Designing an antibody against a prolyl 4-hydroxylase domain

The target is a eukaryotic protein containing a prolyl 4-hydroxylase alpha subunit Fe(2+) 2OG dioxygenase domain.

Target sequence: MGPHLRGVVHAMQSPPFLAFLEALTGISPLIVDPTLFGAGLHQILRNGSLQIHADFNSHRQLRLERRVNVFLFLNHDWDDAWGGELELWNRPMTQCEARIAPVRNRLVVFSSTDYSYHGHADPLACPPHRSRRSIAMYYYTRDRPQWEM

The binder is an antibody Fv, starting from these chains: VH: EVQLQESGPSLVKPSQTLSLTCSVTGDSVDSNRWSWIRKFPGNKLEYMGYINPNGNTVYHPSLKSRISITRDTSKNQYYLQLNSVTTEDTATYYCARYREYYWGQGTSVTVSS VL: DIVLTQSPATLSVTPGDSVSLSCRASQSISSFLHWYQQKSHESPRLLIKYAKKLESGIPSRFSGSGSGTDFTLSINSVETEDFGMYFCQQSYIDPFTFGGGTKLEIK

In silico complex, binder last:
């Protein structure tokens, strides 16, 4: 991971950024996993996809509950016809409620529950020299409200 | 080249179930999203629903109590079942692939006593 | 549901005229708007995808513009083969929806 991306990841762990997320989501106090398990730079190549799924939200080693997902998209001059939009689905998996193009500097924040279904189900149709790149960051609390269980 | 072909009855009686088949060549029914769309008399189009690569289905809310979209990967076909039809279900029915927008030729279905 | 309102309902023109067809969404759909042509007894034919991208094999006299809520299909110098129905369709939020259509007819 290059120095610029490392700087962005560091900033996304900073106290001002955590305060921003807490204000935005109403979830506090947010804790960053110092090991960045499952976090960091992600890349999906042409013809790749990510089936609609919900994340496993317990960090067993640190006994934390994942509450907030943040994706920062890095793709210059992304053509919407290439696909790769992030899909956010409702709890019963009957409708896609949002489709978000993975364009450069777009930040997506959503709560993470056992029913926070997301992905990009279609194979990417980008040129062979292009890819869908993002930074994924995960934020935790020690406890989860009972209504999210 | 991807091709889609609808088949099924052209006449269905009210209260019965409409069953249609889409035969797909040039692609796999489990590798993309596959849709059913209908065109009513008077040129109104309705996106009835689709099936995702993982088998999950999405239906138009007005149809969800009576529609089913399924597939058979061994035959490379997917299906529409519409229960309890009325004359308001009279339409031309199309199968189509999401993204790249391949359409079948359409099949005319009349619901009449 | 996202409602797509197409206007005008009917557009009467002489071959050689240039025309614009409107599609308005009830809420922002970003660029996830597609344009189809349908002639009598034919399946819909994709013209423009993602508001602006011309589908392969479609004549360059067709173009699309817009984003968000207001979208336009333009035809420079209408040809006799262009007469028929035109539909917009959104793929932003389920359920996907179509506009009511614009009939392009000879004057």
């Amino acid at each position: 991971m290059g120095p610029h991306l490392r700087g962005v990841v560091h900033a996304m762990q900073s106290p001002p950024f955590l305060a921003f997320l807490e204000a935005l989501t109403g979830i506090s106090p947010l804790i960053v996993d110092p090991t960045l398990f499952g976090a960091g730079l992600h890349q999906i190549l042409r013809n790749g996809s990510l089936q609609i799924h919900a994340d496993f939200n317990s960090h067993r080693q640190l006994r934390l509950e994942r509450r907030v997902n943040v994706f920062l998209f890095l793709n210059h001059d992304w053509d919407d016809a290439w696909g790769g939009e992030l899909e956010l689905w409702n709890r019963p998996m009957t409708q896609c409620e949002a489709r978000i193009a993975p364009v450069r500097n777009r930040l997506v924040v959503f709560s993470s529950t056992d029913y926070s279904y997301h992905g990009h189900a279609d194979p990417l149709a980008c040129p062979p020299h292009r890819s869908r790149r993002s930074i994924a960051m995960y934020y935790y609390t020690r406890d989860r409200p009972q209504w999210e269980m | 080249e991807v091709q889609l072909q609808e088949s099924g009855p052209s006449l269905v009686k009210p209260s019965q179930t409409l069953s249609l088949t889409c035969s797909v060549t040039g692609d796999s029914v489990d590798s993309n999203r596959w849709s059913w769309i209908r065109k009513f008399p008077g040129n109104k189009l309705e996106y009835m629903g689709y099936i995702n690569p993982n088998g999950n289905t999405v239906y138009h809310p007005s149809l969800k109590s009576r529609i089913s979209i399924t597939r058979d990967t061994s035959k490379n076909q997917y299906y529409l079942q519409l229960n309890s039809v009325t004359t308001e279900d009279t339409a031309t029915y199309y199968c189509a692939r999401y993204r790249e927008y391949y359409w079948g030729q359409g099949t005319s279905v009349t619901v009449s006593s | 549901d996202i409602v797509l309102t197409q206007s005008p309902a009917t557009l009467s023109v002489t071959p050689g005229d240039s025309v614009s067809l409107s599609c308005r969404a009830s809420q922002s759909i970003s660029s996830f708007l597609h344009w189809y042509q349908q002639k009598s007894h034919e399946s819909p034919r994709l013209l423009i995808k993602y508001a602006k991208k011309l589908e392969s094999g479609i004549p360059s006299r067709f173009s699309g513009s817009g984003s968000g809520t207001d979208f336009t299909l333009s035809i420079n110098s209408v040809e006799t083969e262009d007469f028929g129905m035109y539909f917009c369709q959104q793929s932003y939020i389920d359920p996907f929806t179509f506009g009511g259509g614009t009939k392009l007819e000879i004057k």

The site combines a helical stretch at Asp80 and Ala81, strand residues including Glu87, Trp89 and Arg99, and loops carrying Asp79, Glu85, Cys96 and Asp122. Binder residues take the prefix H: (heavy) or L: (light) and are numbered sequentially along each chain, while target residues have no prefix. All structures and effects on binding here are computed, not measured. Each candidate is made from, and compared with, the best design so far, called the reference.

What happens on changing L:isoleucine 93 to threonine in CDR-L3? The candidate is a better predicted binder and becomes the reference. Isoleucine only grazes Cys96, Glu97 and Arg99, whereas threonine hydrogen-bonds to the backbone of Cys96 and Glu97. Next door, L:Tyr92 gains packing against Ala98 and a backbone-to-backbone hydrogen bond with Arg99. Exposed target backbone probably suits a small hydroxyl-bearing side chain better than a hydrocarbon.

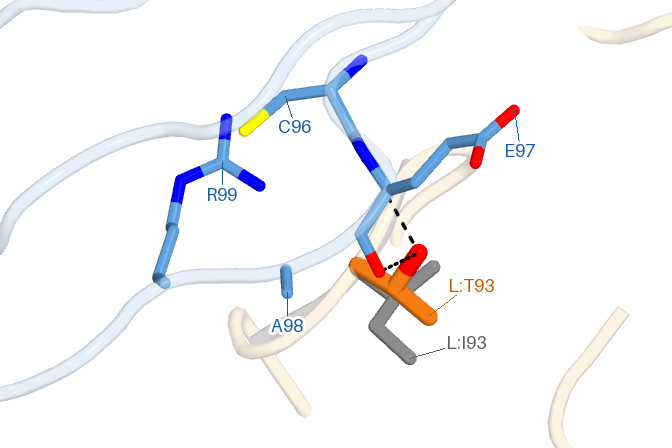
L:isoleucine 93 to threonine beside Cys96, Glu97 and Arg99, with the old side chain gray, the new one orange and target residues blue. The close-ups each come from a single predicted structure, whose polar contacts are dashed; the discussion ignores those that don't recur across predictions.

How does the design fare with H:proline 53 to threonine in CDR-H2 and L:tyrosine 92 to glutamine in CDR-L3? This pair gives a better predicted binder, and both substitutions are carried forward. H:Thr53 brushes Gln51, where proline had no lasting contact. L:Gln92 gives up the tyrosine's packing on Ala98 but keeps its contacts with Arg99 and adds a hydrogen bond to that residue's backbone. L:Thr93 trades its bond to Cys96 for packing on Glu97. The glutamine amide may help, but neither substitution is tested alone.

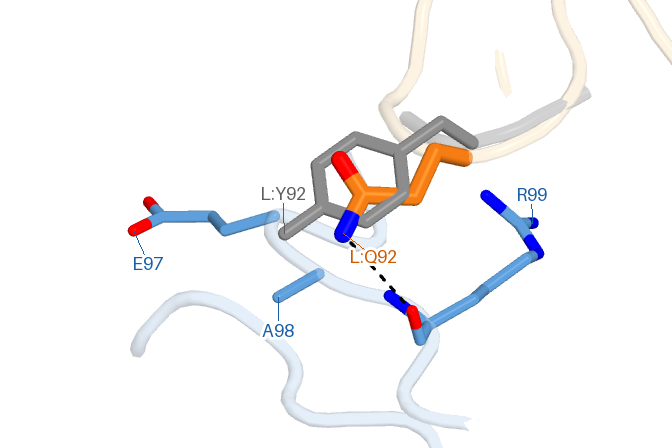
L:tyrosine 92 to glutamine near Glu97, Ala98 and Arg99.

What about H:arginine 33 to histidine in CDR-H1 with H:valine 58 to leucine in CDR-H2? The result is a far poorer predicted binder. In the reference, H:Arg33 forms salt bridges with Glu87 and Asp122, and H:Val58 rests against Trp89 and Thr94. The candidate cannot be placed reliably on the target, so its contacts are unknown. Losing a positive charge between acidic residues is a plausible cause, though the leucine may also contribute.

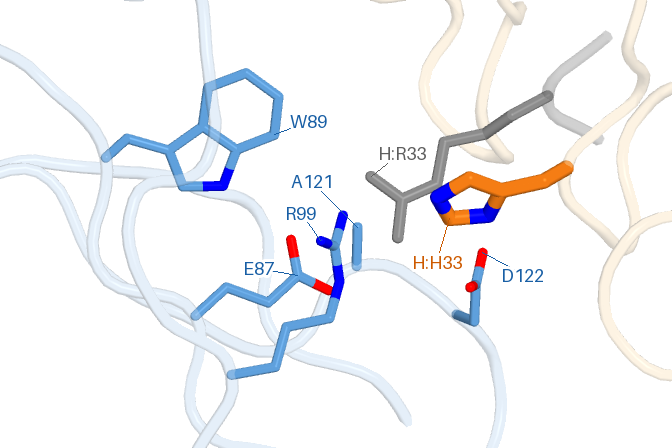
H:arginine 33 to histidine near Glu87, Trp89 and Asp122.

What follows from combining H:valine 58 to serine, L:lysine 53 to histidine, L:threonine 93 to serine and L:aspartate 94 to leucine? This is a much poorer predicted binder, with no dependable modelled arrangement. The old valine packs on Trp89 and Thr94, the CDR-L2 lysine pairs with Asp79, and the threonine engages Glu97. In CDR-L3, L:Asp94 lies against Gln95 and Cys96, hydrogen-bonds to the Cys96 backbone and forms a salt bridge with Arg99. With so much disturbed, no single substitution can be blamed.

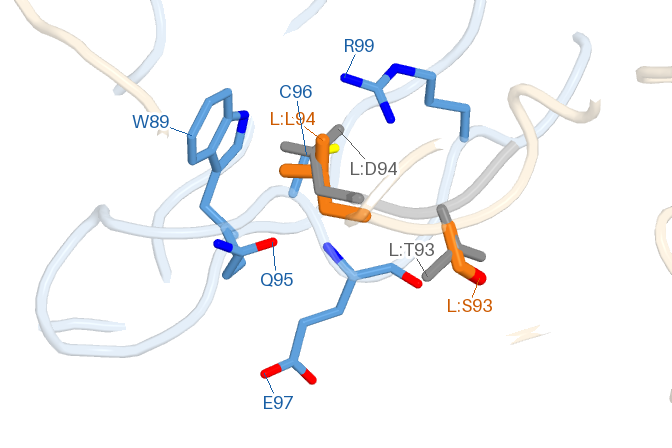
L:aspartate 94 to leucine and L:threonine 93 to serine near Cys96, Glu97 and Arg99, overlaid on the reference's pose.

Does H:aspartate 30 to threonine in CDR-H1 make a difference? Predicted binding is about the same, and the reference stays. Neither side chain keeps in touch with the target, which probably explains the tolerance. Elsewhere, H:Arg99 gains a hydrogen bond to the Ala81 backbone and packing on Asp122, without evident benefit.

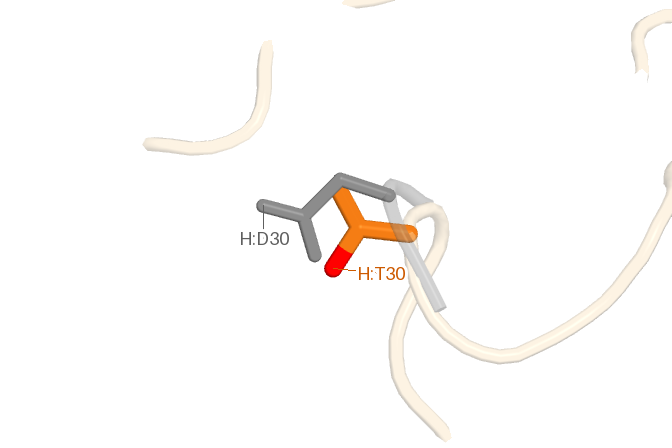
H:aspartate 30 to threonine, with no target residue near enough to draw.

What does L:aspartate 94 to histidine do by itself? It makes a far poorer predicted binder, whose position on the target is uncertain. The aspartate offers Arg99 a negative charge while fitting against Gln95 and the Cys96 backbone. Histidine is bulkier and lacks that charge, so it likely cannot do both jobs. The earlier leucine shares these shortcomings.

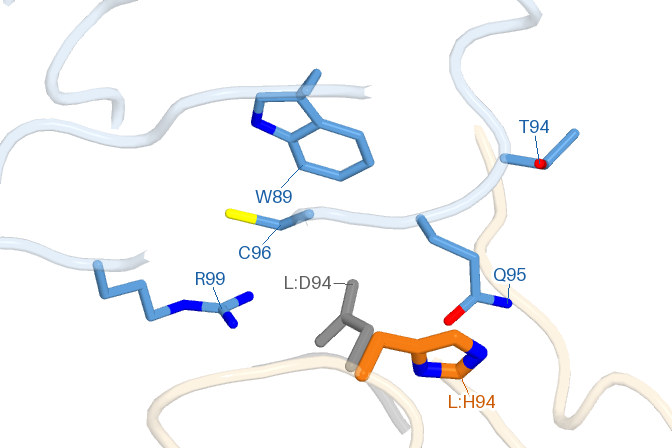
L:aspartate 94 to histidine near Gln95, Cys96 and Arg99, overlaid on the reference's pose.

What is the effect of L:phenylalanine 32 to valine in CDR-L1? Again the candidate is a much poorer predicted binder. The phenyl ring packs against Glu85, Arg99 and Ala101, while valine makes no lasting contact. H:Arg33 gains packing on Asp122, but the links from L:Ser31 to Asp80, H:Asn56 to Met93 and H:Arg99 to Asp122 are lost. A broad ring seems to fill this space and steady the wider interface.

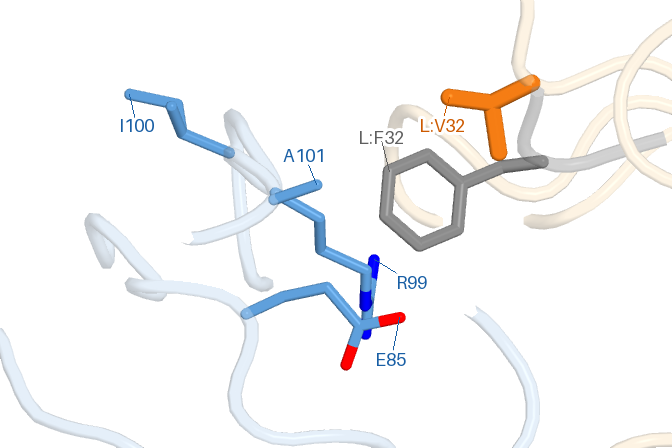
L:phenylalanine 32 to valine near Glu85, Arg99 and Ala101.

And L:tyrosine 50 to leucine in CDR-L2? A poorer predicted binder results. Tyrosine covers Asp80 and Ala81 in the helical stretch, but leucine reaches only Asp80. H:Arg33 picks up packing on Asp122, which apparently does not compensate. The flat ring probably covers this surface more fully than a shorter, branched side chain.

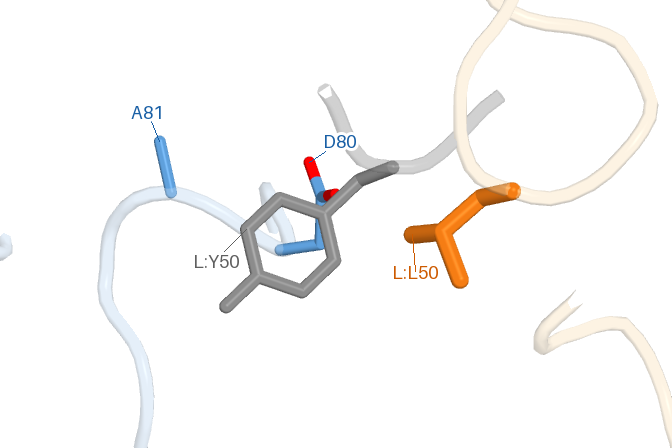
L:tyrosine 50 to leucine beside Asp80 and Ala81.

How do H:arginine 33 to threonine and H:tyrosine 98 to phenylalanine fare together? They yield a far poorer predicted binder that cannot be positioned with confidence. Threonine has neither the charge nor the reach for the arginine's salt bridges with Glu87 and Asp122. In CDR-H3, phenylalanine lacks the hydroxyl with which tyrosine can hydrogen-bond to the target's Arg99. This candidate alone cannot separate those losses.

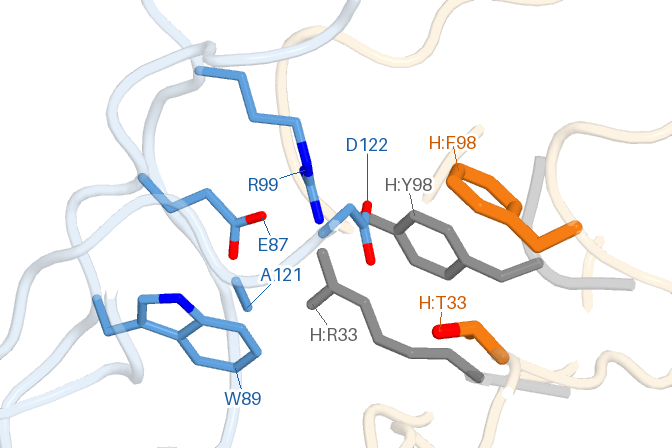
H:arginine 33 to threonine and H:tyrosine 98 to phenylalanine near Glu87, Arg99 and Asp122, overlaid on the reference's pose.

What comes of H:asparagine 54 to glycine and H:asparagine 56 to isoleucine in CDR-H2, plus L:serine 91 to aspartate and L:glutamine 92 to lysine in CDR-L3? The combination is a poorer predicted binder. H:Gly54 gains a backbone hydrogen bond to Gln51, and H:Ile56 exchanges a bond to the Met93 backbone for packing on Ile52, Trp89 and Met93. L:Asp91, like the serine, hardly meets Arg99, while L:Lys92 loses the packing and backbone-to-backbone bond there. H:Thr53 and H:Tyr98 gain contacts, but the links from H:Arg33 to Glu87, H:Tyr59 to Gln95 and H:Tyr98 to Arg99 disappear. These losses may outweigh the gains.

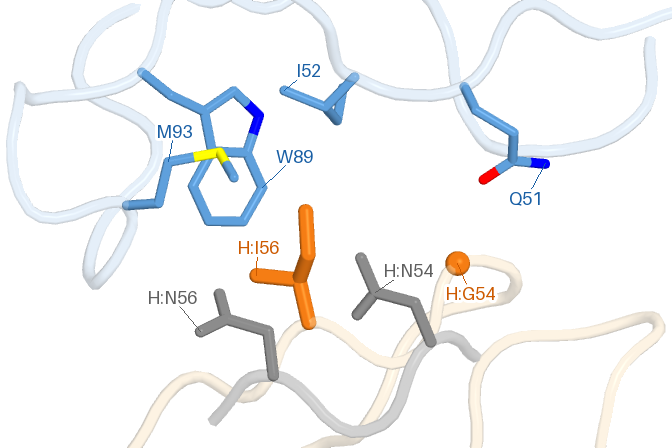
H:asparagine 56 to isoleucine and H:asparagine 54 to glycine near Gln51, Ile52, Trp89 and Met93.

What happens with L:proline 95 to glutamine in CDR-L3? This is a far poorer predicted binder, without a trustworthy placement. Proline only skims the target's Gln95, so direct contacts do not explain the result. Its rigid ring may hold the loop in the shape that presents L:Asp94 and L:Phe96 to Arg99.

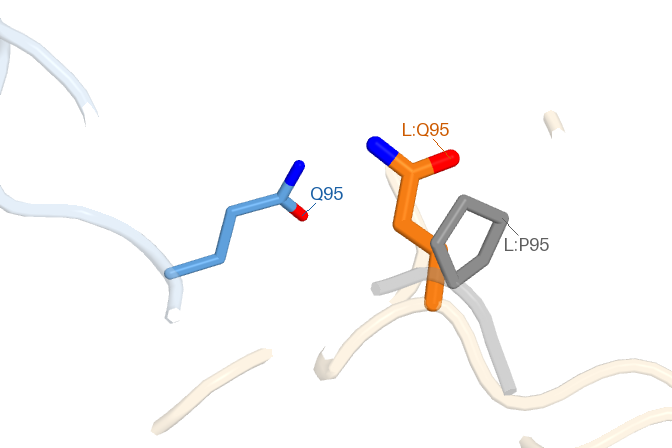
L:proline 95 to glutamine beside the target's Gln95.

How about H:aspartate 30 to threonine, H:asparagine 52 to methionine, H:tyrosine 98 to phenylalanine and H:tyrosine 101 to phenylalanine? Together they make a better predicted binder, which becomes the reference. In CDR-H2, methionine packs on Trp89, which asparagine only grazed. In CDR-H3, H:Phe98 loses the hydrogen bond to Arg99 and lightly touches Arg99 and Asp122. H:Thr30 and H:Phe101 stay clear of the target, like their predecessors, and H:Asn56 loses its bond to Met93. A flexible nonpolar chain against tryptophan is an attractive explanation, but it is not isolated. The H:Tyr98 hydroxyl appears dispensable here, pointing to H:Thr33 as the earlier pair's problem.

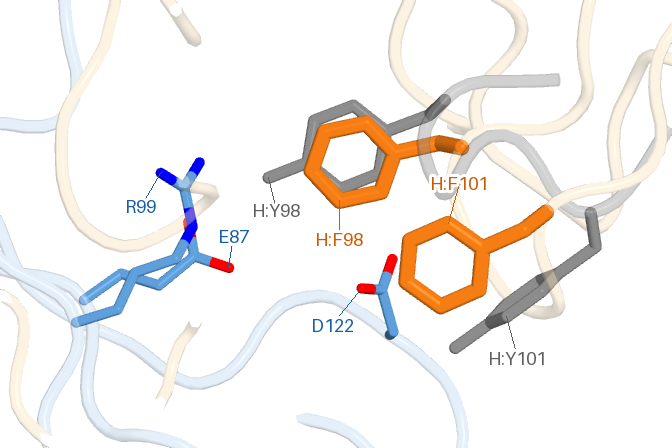
H:tyrosine 98 to phenylalanine and H:tyrosine 101 to phenylalanine, with Glu87, Arg99 and Asp122.

What results from H:phenylalanine 98 to histidine, L:tyrosine 50 to proline, L:lysine 53 to asparagine and L:serine 91 to aspartate? The candidate is a much poorer predicted binder. None of the new residues holds a contact with the target. The tyrosine's packing on Asp80 and Ala81 and the lysine's salt bridge with Asp79 vanish, as do the light touches from H:Phe98 and L:Ser91. Losing CDR-L2's hold on this acidic patch is a likely, though unproven, cause.

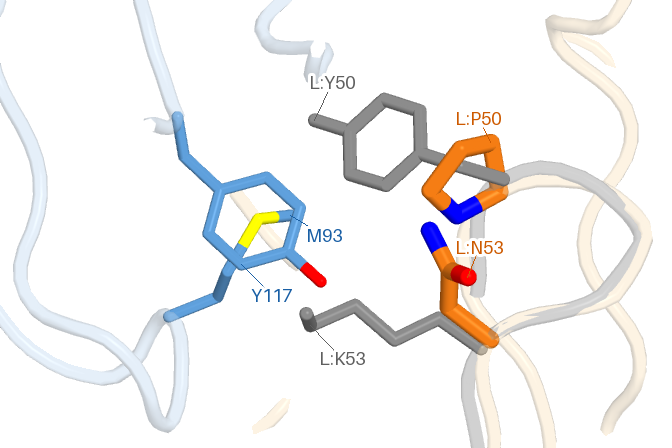
L:lysine 53 to asparagine and L:tyrosine 50 to proline, with Met93 and Tyr117, the reference overlaid on the candidate's pose.

What does H:arginine 33 to histidine do on its own? It gives a far poorer predicted binder. Histidine packs on Ala121 and Asp122 but forms no salt bridge with Glu87 or Asp122. Removing a positive charge near the target's Arg99 does not rescue it, nor do new contacts from H:Asn54 to Gln51 and L:Gln92 to Arg99. Every replacement tried here fits a need for a long, positively charged side chain.

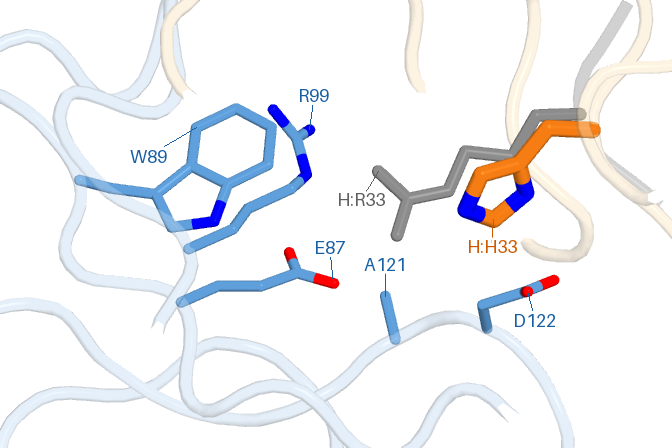
H:arginine 33 to histidine near Glu87, Ala121 and Asp122.

What about H:arginine 99 to serine in CDR-H3? The change makes a poorer predicted binder. Arginine forms salt bridges with Glu85 and Asp122, whereas the short, neutral serine keeps no contact. H:Val58 gains packing on Thr94, but this seems too little to offset the lost charge pairing.

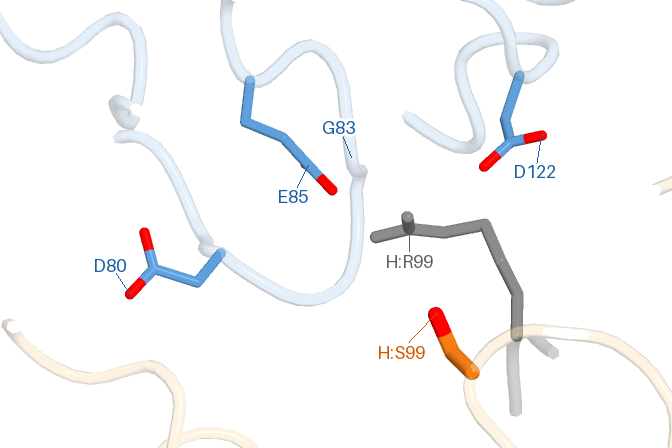
H:arginine 99 to serine near Glu85 and Asp122.

How does a candidate fare with H:serine 31 to tyrosine, L:phenylalanine 32 to methionine, L:aspartate 94 to threonine and L:phenylalanine 96 to isoleucine? It is a far poorer predicted binder, and no reliable complex emerges. The serine, in CDR-H1, only brushes Pro123, but the light-chain residues all meet Arg99, the rings by packing and the aspartate by a salt bridge. Dismantling these surroundings probably matters most, consistent with the single substitutions at L:Phe32 and L:Asp94.

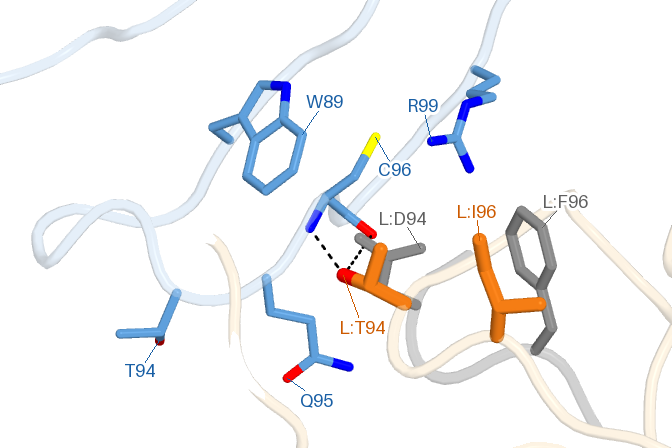
L:aspartate 94 to threonine and L:phenylalanine 96 to isoleucine near Trp89, Cys96 and Arg99, overlaid on the reference's pose.

The best design is the standing reference, a far better predicted binder than the start, with a confidently modelled interface. It carries H:Thr30, H:Met52, H:Thr53, H:Phe98, H:Phe101, L:Gln92 and L:Thr93.

Its sequences are: VH: EVQLQESGPSLVKPSQTLSLTCSVTGDSVTSNRWSWIRKFPGNKLEYMGYIMTNGNTVYHPSLKSRISITRDTSKNQYYLQLNSVTTEDTATYYCARFREFYWGQGTSVTVSS VL: DIVLTQSPATLSVTPGDSVSLSCRASQSISSFLHWYQQKSHESPRLLIKYAKKLESGIPSRFSGSGSGTDFTLSINSVETEDFGMYFCQQSQTDPFTFGGGTKLEIK

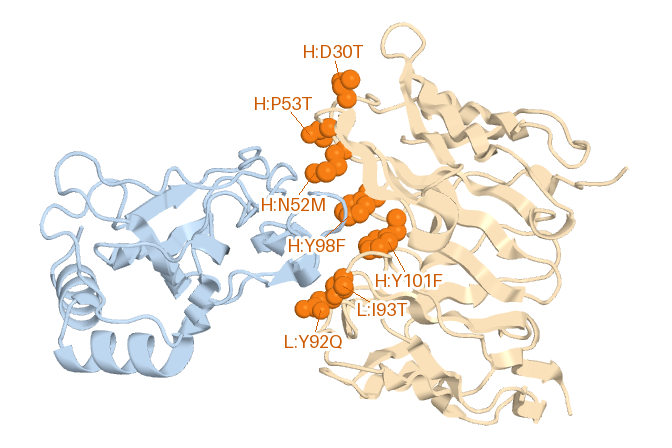
The whole final complex, with the target pale blue, the binder pale orange and side chains that differ from the start as orange spheres.

For this target, the predictions favor surrounding its Arg99 with a negative charge at L:Asp94 and aromatic rings at L:Phe32 and, less certainly, L:Phe96. They favor long positive side chains facing its acidic residues: H:Arg33 for Glu87 and Asp122, H:Arg99 for Glu85 and Asp122, and probably L:Lys53 for Asp79. Its backbone from Glu97 to Arg99 suits neutral hydrogen-bonding partners such as L:Thr93 and L:Gln92. Asp80 and Ala81 suit the ring of L:Tyr50, and Trp89 appears to welcome nonpolar packing from H:Met52 and H:Val58. The predictions argue against neutralizing H:Arg33, H:Arg99 or L:Asp94, shrinking L:Phe32 or L:Tyr50, and replacing L:Pro95, whose value seems to lie in shaping its loop.